# Shaping a minibinder against a Chloroflexota aminopeptidase

The starting design is a helical minibinder of 71 residues that has no dependable placement on its target, a putative aminopeptidase from Chloroflexota. All structures and outcomes here are computed rather than measured, so every effect on binding is a prediction.

Target sequence, possibly one domain of the protein: MHEIAHQWWYSLVGNDSALEPWLDEALATYSERIFYENNYPANISWWWQFRVNYFDPTGYVDTNIYNGGSFRLYTNAVYFQGALFLDELRERMGYGNFSKFLKEYATRYAYGYATAYDFFNLQREIVDVNISDLFNTYFLSEY

Starting binder: MEKIYNKDERIKAILEEYPDVTEEVLREQGMTREEFIEFLRSVIKDLGIDEEDLKNYVKSMRKYLEEQRKR

Predicted complex (target, then binder):
């Protein structure tokens, strides 16, 4: 089930995997959380502990393979901080709006290409909430 | 080399080295052994964890599970 969701995201919306890898890697990582919610709801705390928090992640989600340093620092920033960011974004937007946002993102950019600007422009189109603190915490840039 | 030693064989060996932790994870989380292996595979893929890191990772689950039982 996890691998099917990962392949679905990777196959559906393209991104620049060298310059903006978080657009697929953070979504793929966070999709595992969503599958745990739907299939193993009693295991969500265990998933967070051992998939993300065990590694005590740091760094900025929009770093890339050229600026990430070591592979471990890169995955901490892009994958694990990315998952934490998406969880906070979902709470800010509300679960219904976040679901609507992901459906619209997948539909609008199906078989095409999306940038970080495309992601956040659509996010604001769905619901305009203040996420300035999330940019400060998780991102090098403001989108 | 790439056809003989896959990540699943390494994971299975470590789970057999720590059978008490493995059995408790499967029971407490309601997972099959295959689901637990798939979870560990995804973590290894993202982090490039070596064998020693994976052993420590599996061992750390013991303390977490003990704390969950006390609630």
């Amino acid at each position: 089930m996890h691998e099917i969701a990962h392949q679905w995201w990777y196959s559906l919306v393209g991104n620049d995997s060298a310059l903006e890898p978080w657009l697929d890697e953070a979504l793929a990582t966070y999709s595992e959380r969503i599958f745990y919610e739907n299939n193993y709801p009693a295991n969500i705390s265990w998933w967070w502990q051992f998939r993300v928090n065990y590694f005590d992640p740091t760094g900025y989600v929009d770093t890339n393979i050229y600026n990430g340093g070591s592979f471990r620092l890169y995955t901490n920033a892009v994958y694990f901080q990315g998952a934490l960011f998406l969880d906070e974004l979902r709470e800010r937007m509300g679960y219904g709006n976040f679901s609507k946002f992901l459906k619209e993102y997948a539909t609008r950019y199906a078989y095409g290409y999306a940038t970080a600007y495309d992601f956040f422009n659509l996010q604001r189109e769905i619901v305009d909430v203040n996420i300035s603190d999330l940019f400060n915490t998780y991102f090098l840039s403001e989108y | 080399m790439e056809k003989i030693y896959n990540k699943d064989e390494r994971i299975k060996a470590i789970l057999e080295e720590y059978p008490d932790v493995t059995e408790e994870v499967l029971r407490e989380q309601g997972m099959t052994r295959e689901e637990f292996i798939e979870f560990l595979r995804s973590v290894i893929k993202d982090l490039g964890i070596d064998e020693e890191d994976l052993k420590n990772y599996v061992k750390s689950m013991r303390k977490y599970l003990e704390e969950q039982r006390k609630r």

Each step makes one or more substitutions in the parent, the best design up to that point. Substituted residues always belong to the binder.

## The binder's central helices and their surroundings

Step 1. What would you expect Q29L to do to the strength of binding, if anything?

Result: Probably strengthen it greatly. With leucine replacing glutamine in helix 2, the binder settles into a defined pose. Leu29 rests against target Asn43 and Trp46 and makes a backbone hydrogen bond to Asn43. A nonpolar side chain plausibly suits the tryptophan ring better than a polar amide. This variant becomes the parent.

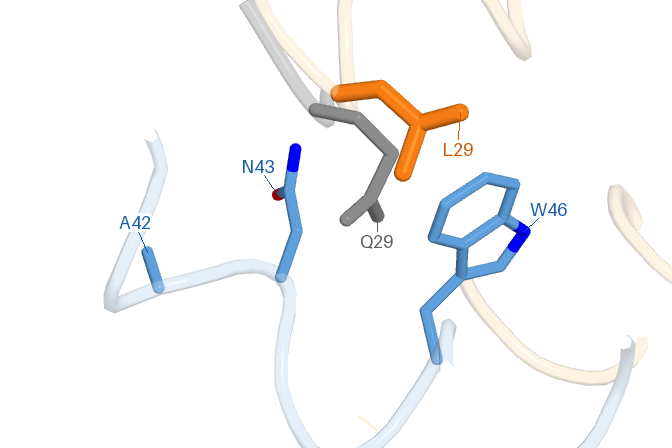
Q29L beside target Asn43 and Trp46, with the old side chain gray, the new one orange and target residues blue. In every panel, a dashed line is a polar contact in that particular model; some don't hold up in repeat predictions, and the text doesn't count them.

Step 2. Relative to the parent, would F39H be expected to raise or lower binding?

Result: Lower it, most likely. Phe39, in helix 3, lies against target Trp46, Trp47, Phe50 and Arg51. Histidine keeps only Trp46 and Arg51, and binder Leu65 also loses touch with target Trp46. The smaller, more polar ring seems to cover this aromatic patch less well, and the parent stays.

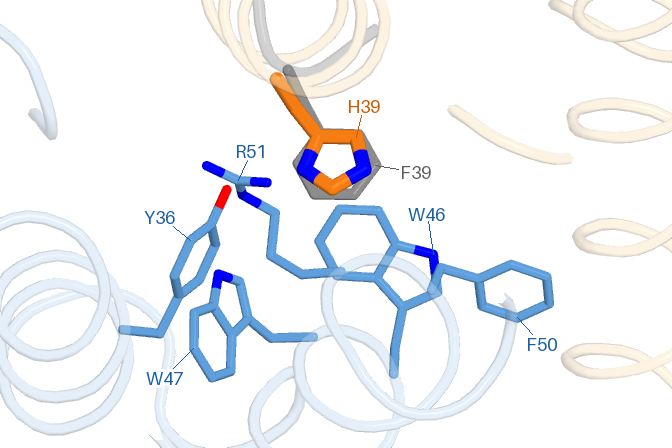
F39H among target Trp46, Trp47, Phe50 and Arg51.

Step 3. If the binder carried E38G, V43K and Y57F, would its predicted binding get stronger?

Result: No, it is predicted to weaken sharply, with no reliable pose. In the parent's helix 3, Glu38 grazes target Met1 and Val43 meets target Phe55. Tyr57, in helix 4, contacts target Phe50, Tyr54 and Phe55 and hydrogen-bonds to the Phe50 backbone. A helix-loosening glycine, a charge against a ring or the missing hydroxyl could each contribute. None is kept.

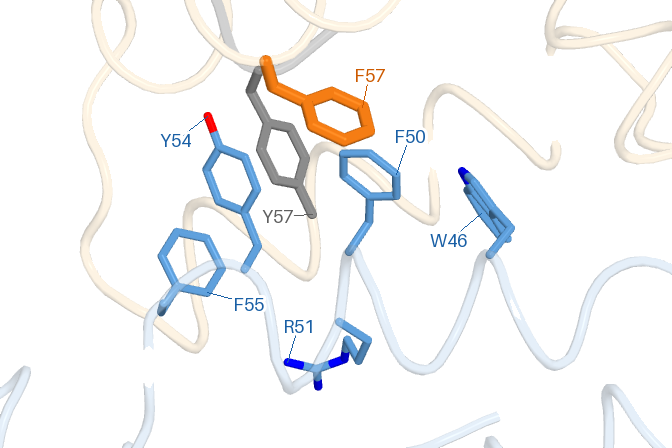
Y57F, laid onto the parent's pose, near target Phe50, Tyr54 and Phe55.

Step 4. Suppose the variant with F39E, K45R and L65V is dropped. Would that mean missing a better predicted binder?

Result: No, modelled binding declines steeply and the placement becomes uncertain. The parent has Phe39 on the aromatic patch, Lys45 of helix 3 in a salt bridge with target Glu3, and Leu65 of helix 4 against target Trp46. Burying glutamate among rings looks costly, though its share cannot be separated out. The parent stands.

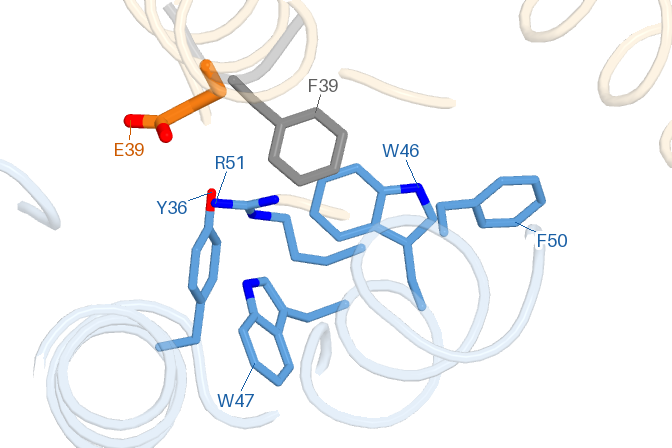
F39E, laid onto the parent's pose, near target Trp46, Trp47, Phe50 and Arg51.

Step 5. Is the variant with L29S, M31W and S60W predicted to bind worse than the parent?

Result: Yes, far worse in the model, which finds no settled pose. Serine removes most of the Leu29 surface that meets target Asn43 and Trp46. Bulky tryptophans may crowd the spaces where loop residue Met31 touches target Tyr36, Tyr40 and Trp46, and where Ser60 of helix 4 touches target Phe50. All three are discarded.

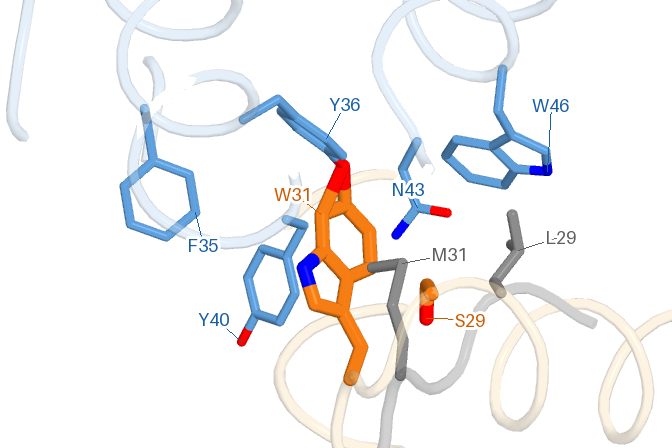
M31W and L29S near target Tyr36, Tyr40, Asn43 and Trp46.

Step 6. What would you expect E35Y, F39Y and Y57K together to do to binding?

Result: Probably weaken it greatly, leaving no trustworthy pose. Glu35, in helix 3, leans on target Tyr40 and hydrogen-bonds to it, an arrangement tyrosine may not reproduce. F39Y adds a hydroxyl at the aromatic patch, and Y57K removes the ring beside target Phe50, Tyr54 and Phe55. Any of these could matter, and the parent is retained.

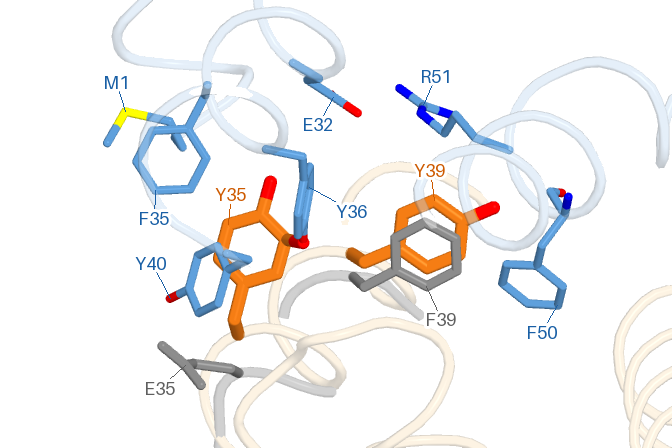
F39Y and E35Y near target Tyr36, Tyr40, Phe50 and Arg51.

## The binder's amino terminus and the rim around target Trp46

Step 7. Would M1Q be expected to raise or lower binding relative to the parent?

Result: Raise it, most likely. Neither methionine nor glutamine makes a lasting target contact from this terminal loop, so the contacts do not explain the gain. M1Q joins Q29L in the parent.

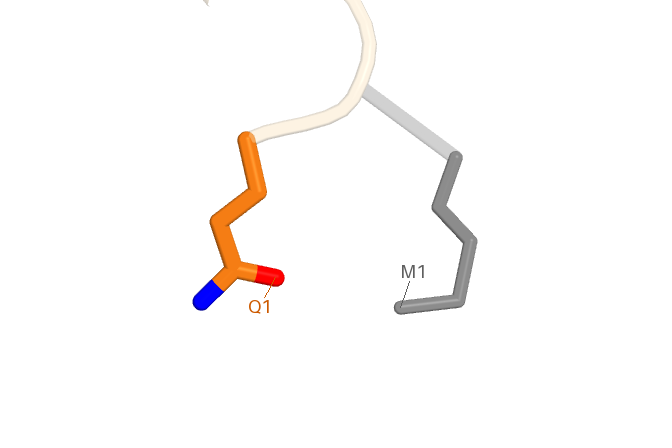
M1Q, with the old binder laid onto the new pose and no target residue close enough to draw.

Step 8. If the binder carried L29M, would its predicted binding get stronger?

Result: No, it is predicted to weaken severely. The pose that holds Leu29 against target Asn43 and Trp46 is no longer reliable. Methionine is also nonpolar, so leucine's compact, branched shape may matter as well as its greasiness. Leu29 stays.

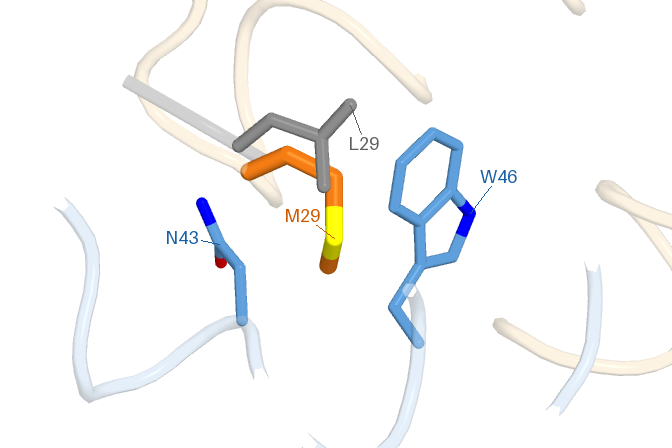
L29M beside target Asn43 and Trp46.

Step 9. Would leaving L65F off the panel mean missing a better predicted binder?

Result: No, computed binding falls a long way. Leu65 sits against target Trp46, which phenylalanine only brushes. Binder Met31 also loses target Tyr40, binder Ser60 loses target Phe50, and binder Leu47 loses its backbone hydrogen bond to target Arg72. The larger ring may shift the whole binder, and it is not kept.

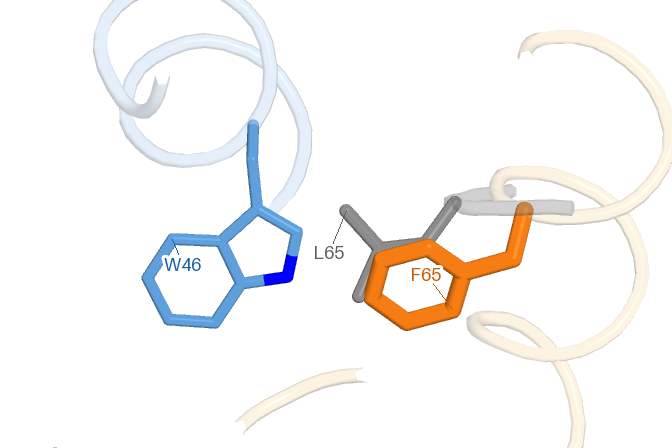
L65F near target Trp46.

## Across the target's aromatic face

Step 10. Is the L47F variant predicted to be worse at binding than the parent?

Result: No, their predicted binding is comparable. Leu47, in helix 3, contacts target Phe55 and Phe80 and makes a backbone hydrogen bond to Arg72. Phenylalanine keeps both aromatic contacts and lies against Arg72, but lacks the hydrogen bond. The trade appears even, and the parent keeps leucine.

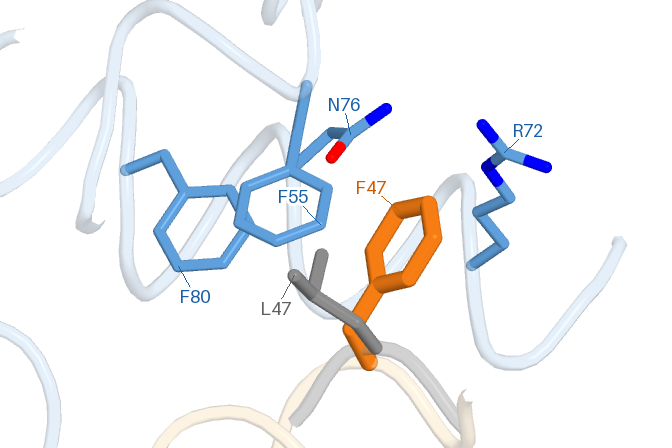
L47F among target Phe55, Arg72 and Phe80.

Step 11. What effect on binding, if any, would you expect from E38K, S60K and Y64R?

Result: Probably a large weakening, with no clear pose. In this parent, Glu38 hydrogen-bonds to the backbone of target Met1, and Ser60 touches target Phe50. Tyr64, in helix 4, hydrogen-bonds to target Ser45 and lies along Ser45, Trp46, Gln49 and Phe50. Long, positive side chains may be poor replacements for these close fits. None is carried forward.

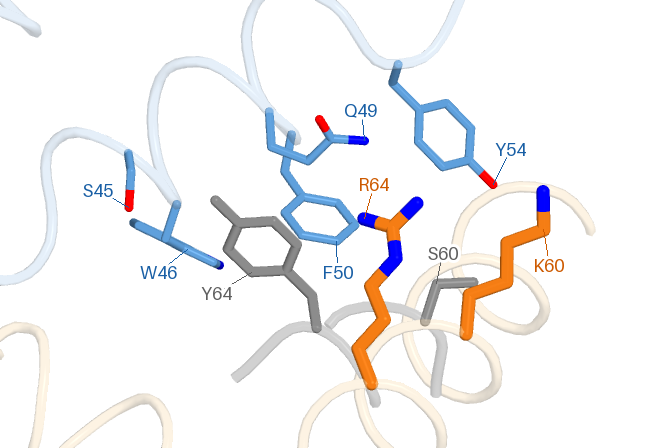
Y64R and S60K, laid onto the parent's pose, near target Ser45, Trp46, Gln49 and Phe50.

Step 12. Compared with the parent, would M31V be expected to raise or lower binding?

Result: Lower it, most likely. Met31 reaches from its loop to target Tyr36, Tyr40 and Trp46, whereas valine meets only Tyr40. The backbone hydrogen bond between binder Leu47 and target Arg72 also disappears. Valine seems too short to span these rings, and methionine stays.

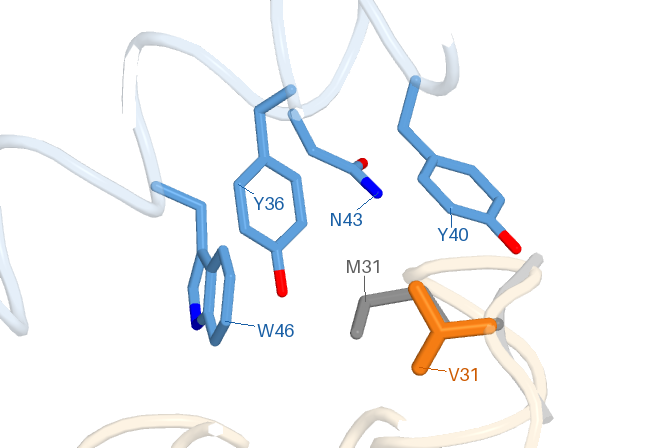
M31V near target Tyr36, Tyr40 and Trp46.

Step 13. If the binder carried F39L, L47V and L65V, would its predicted binding get stronger?

Result: No, it is predicted to be far weaker, with the pose unresolved. All three positions stay nonpolar but shrink: 39 at the aromatic patch, 47 by target Phe55 and Phe80, and 65 by target Trp46. Lost volume may be responsible, as may valine's poorer fit to helices. The parent is unchanged.

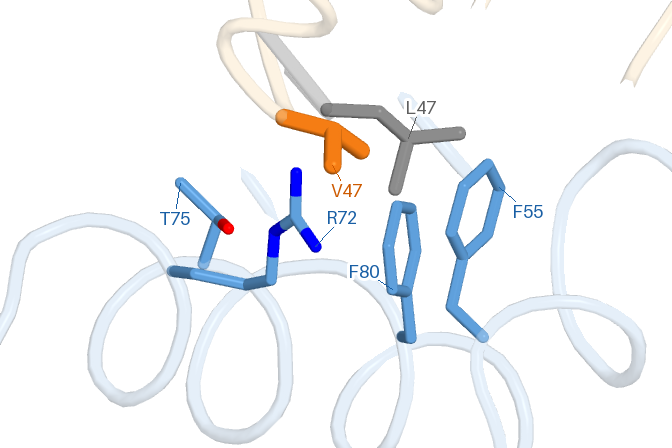
L47V near target Phe55, Arg72 and Phe80.

Step 14. Would setting L65A aside mean missing a better predicted binder?

Result: No, modelled binding drops heavily and no firm pose remains. Alanine lacks the reach that brings Leu65 to target Trp46. Since phenylalanine also fares badly here, leucine's size may help position helix 4. Leu65 is retained.

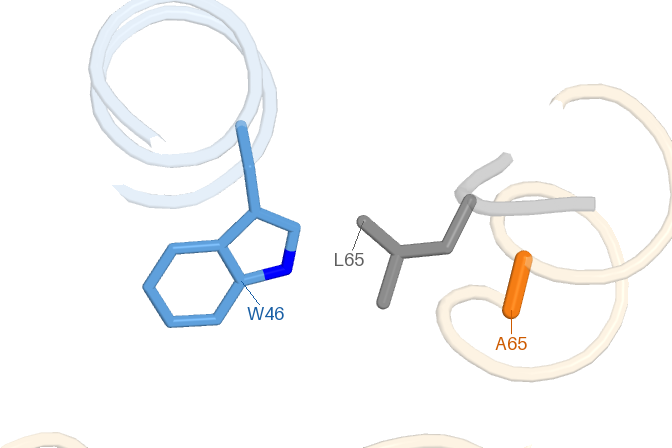
L65A near target Trp46.

## Target Phe50 to Phe55 and the flanking surfaces

Step 15. Is the Y57R variant predicted to bind worse than the parent?

Result: Yes, the prediction is much worse, and the binder has no dependable placement. In this parent, Tyr57 rests on target Phe50 and Tyr54 and hydrogen-bonds to the Phe50 backbone. Arginine can donate hydrogen bonds too, but its flexible, charged chain seems a poor substitute for the ring. Tyrosine stays.

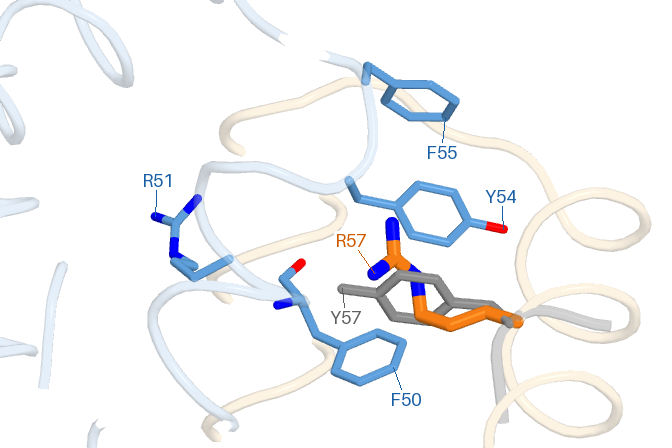
Y57R, laid onto the parent's pose, near target Phe50, Tyr54 and Phe55.

Step 16. What would you expect Y57E to do to the strength of binding?

Result: Probably weaken it greatly, again without a settled pose. Glutamate offers neither a ring for target Phe50 and Tyr54 nor a side-chain donor for the backbone bond. With both charges faring badly, the likely problem is the loss of tyrosine's neutral aromatic side chain. The parent stands.

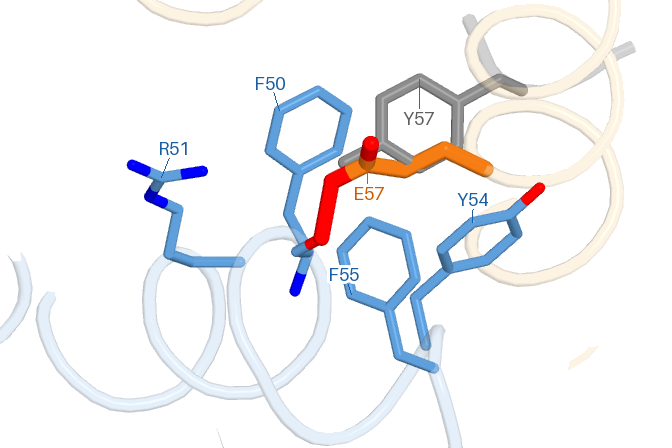
Y57E near target Phe50, Arg51 and Tyr54.

Step 17. Relative to the parent, would F39H, S42K and L47F together be expected to raise or lower binding?

Result: Raise it, most likely. In helix 3, Ser42 only skims target His2 and Arg51, whereas lysine lies against His2 and Glu32 and forms a salt bridge with Glu32. Binder Phe47 contacts target Phe55, Arg72 and Phe80, this time keeping the backbone hydrogen bond to Arg72. Binder His39 again holds target Trp46 and Arg51 but gives up Trp47 and Phe50. Binder Glu38 also loses its bond to target Met1, and binder Leu65 its contact with target Trp46.

Alone, F39H is unfavorable in an earlier parent and L47F is neutral. The salt bridge is therefore a plausible contributor, but S42K is never tried alone, so the gain belongs to the combination. All three are kept.

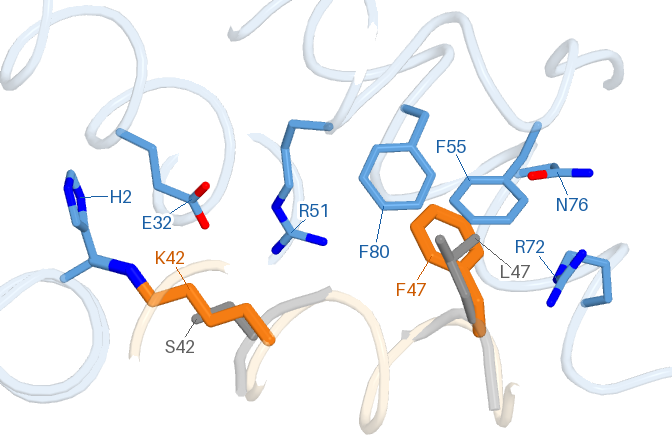
L47F and S42K near target His2, Glu32, Phe55, Arg72 and Phe80.

## The whole interface

The best design overall carries M1Q, Q29L, F39H, S42K and L47F. It has a confidently modelled interface and is predicted to bind far better than the start.

Final binder: QEKIYNKDERIKAILEEYPDVTEEVLRELGMTREEFIEHLRKVIKDFGIDEEDLKNYVKSMRKYLEEQRKR

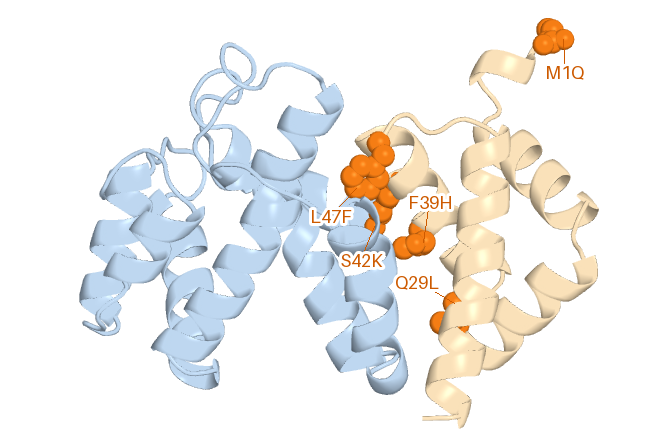
The final complex, with the target pale blue, the binder pale orange and side chains that differ from the start as orange spheres.

The predictions favor a binder that covers the target's aromatic face with closely fitted, uncharged side chains. Around target Trp46, they favor branched leucine at binder position 29 and long methionine at 31. Along target Phe50, Tyr54 and Phe55, they favor tyrosine at 57, which supplies both a ring and a hydrogen bond. Position 47 accepts leucine or phenylalanine. Leucine is preferred at 65 even though its Trp46 contact is absent from the final design, which suggests a structural role.

Binder Val43, Ile49, Ser60, Met61 and Tyr64 complete the covering, though none is tested alone. The same caution applies to the polar pairings of binder Glu35 with target Tyr40, binder Lys42 with target Glu32, and binder Asp46 with target Arg51.

The predictions disfavor a charge at binder position 57, glutamine or methionine at 29, short valine at 31, and alanine or phenylalanine at 65. At 39 they favor phenylalanine over histidine as a single change, with histidine succeeding only alongside Lys42 and Phe47. Overall, they favor matching shape over the target's rings and placing charges where they have a partner.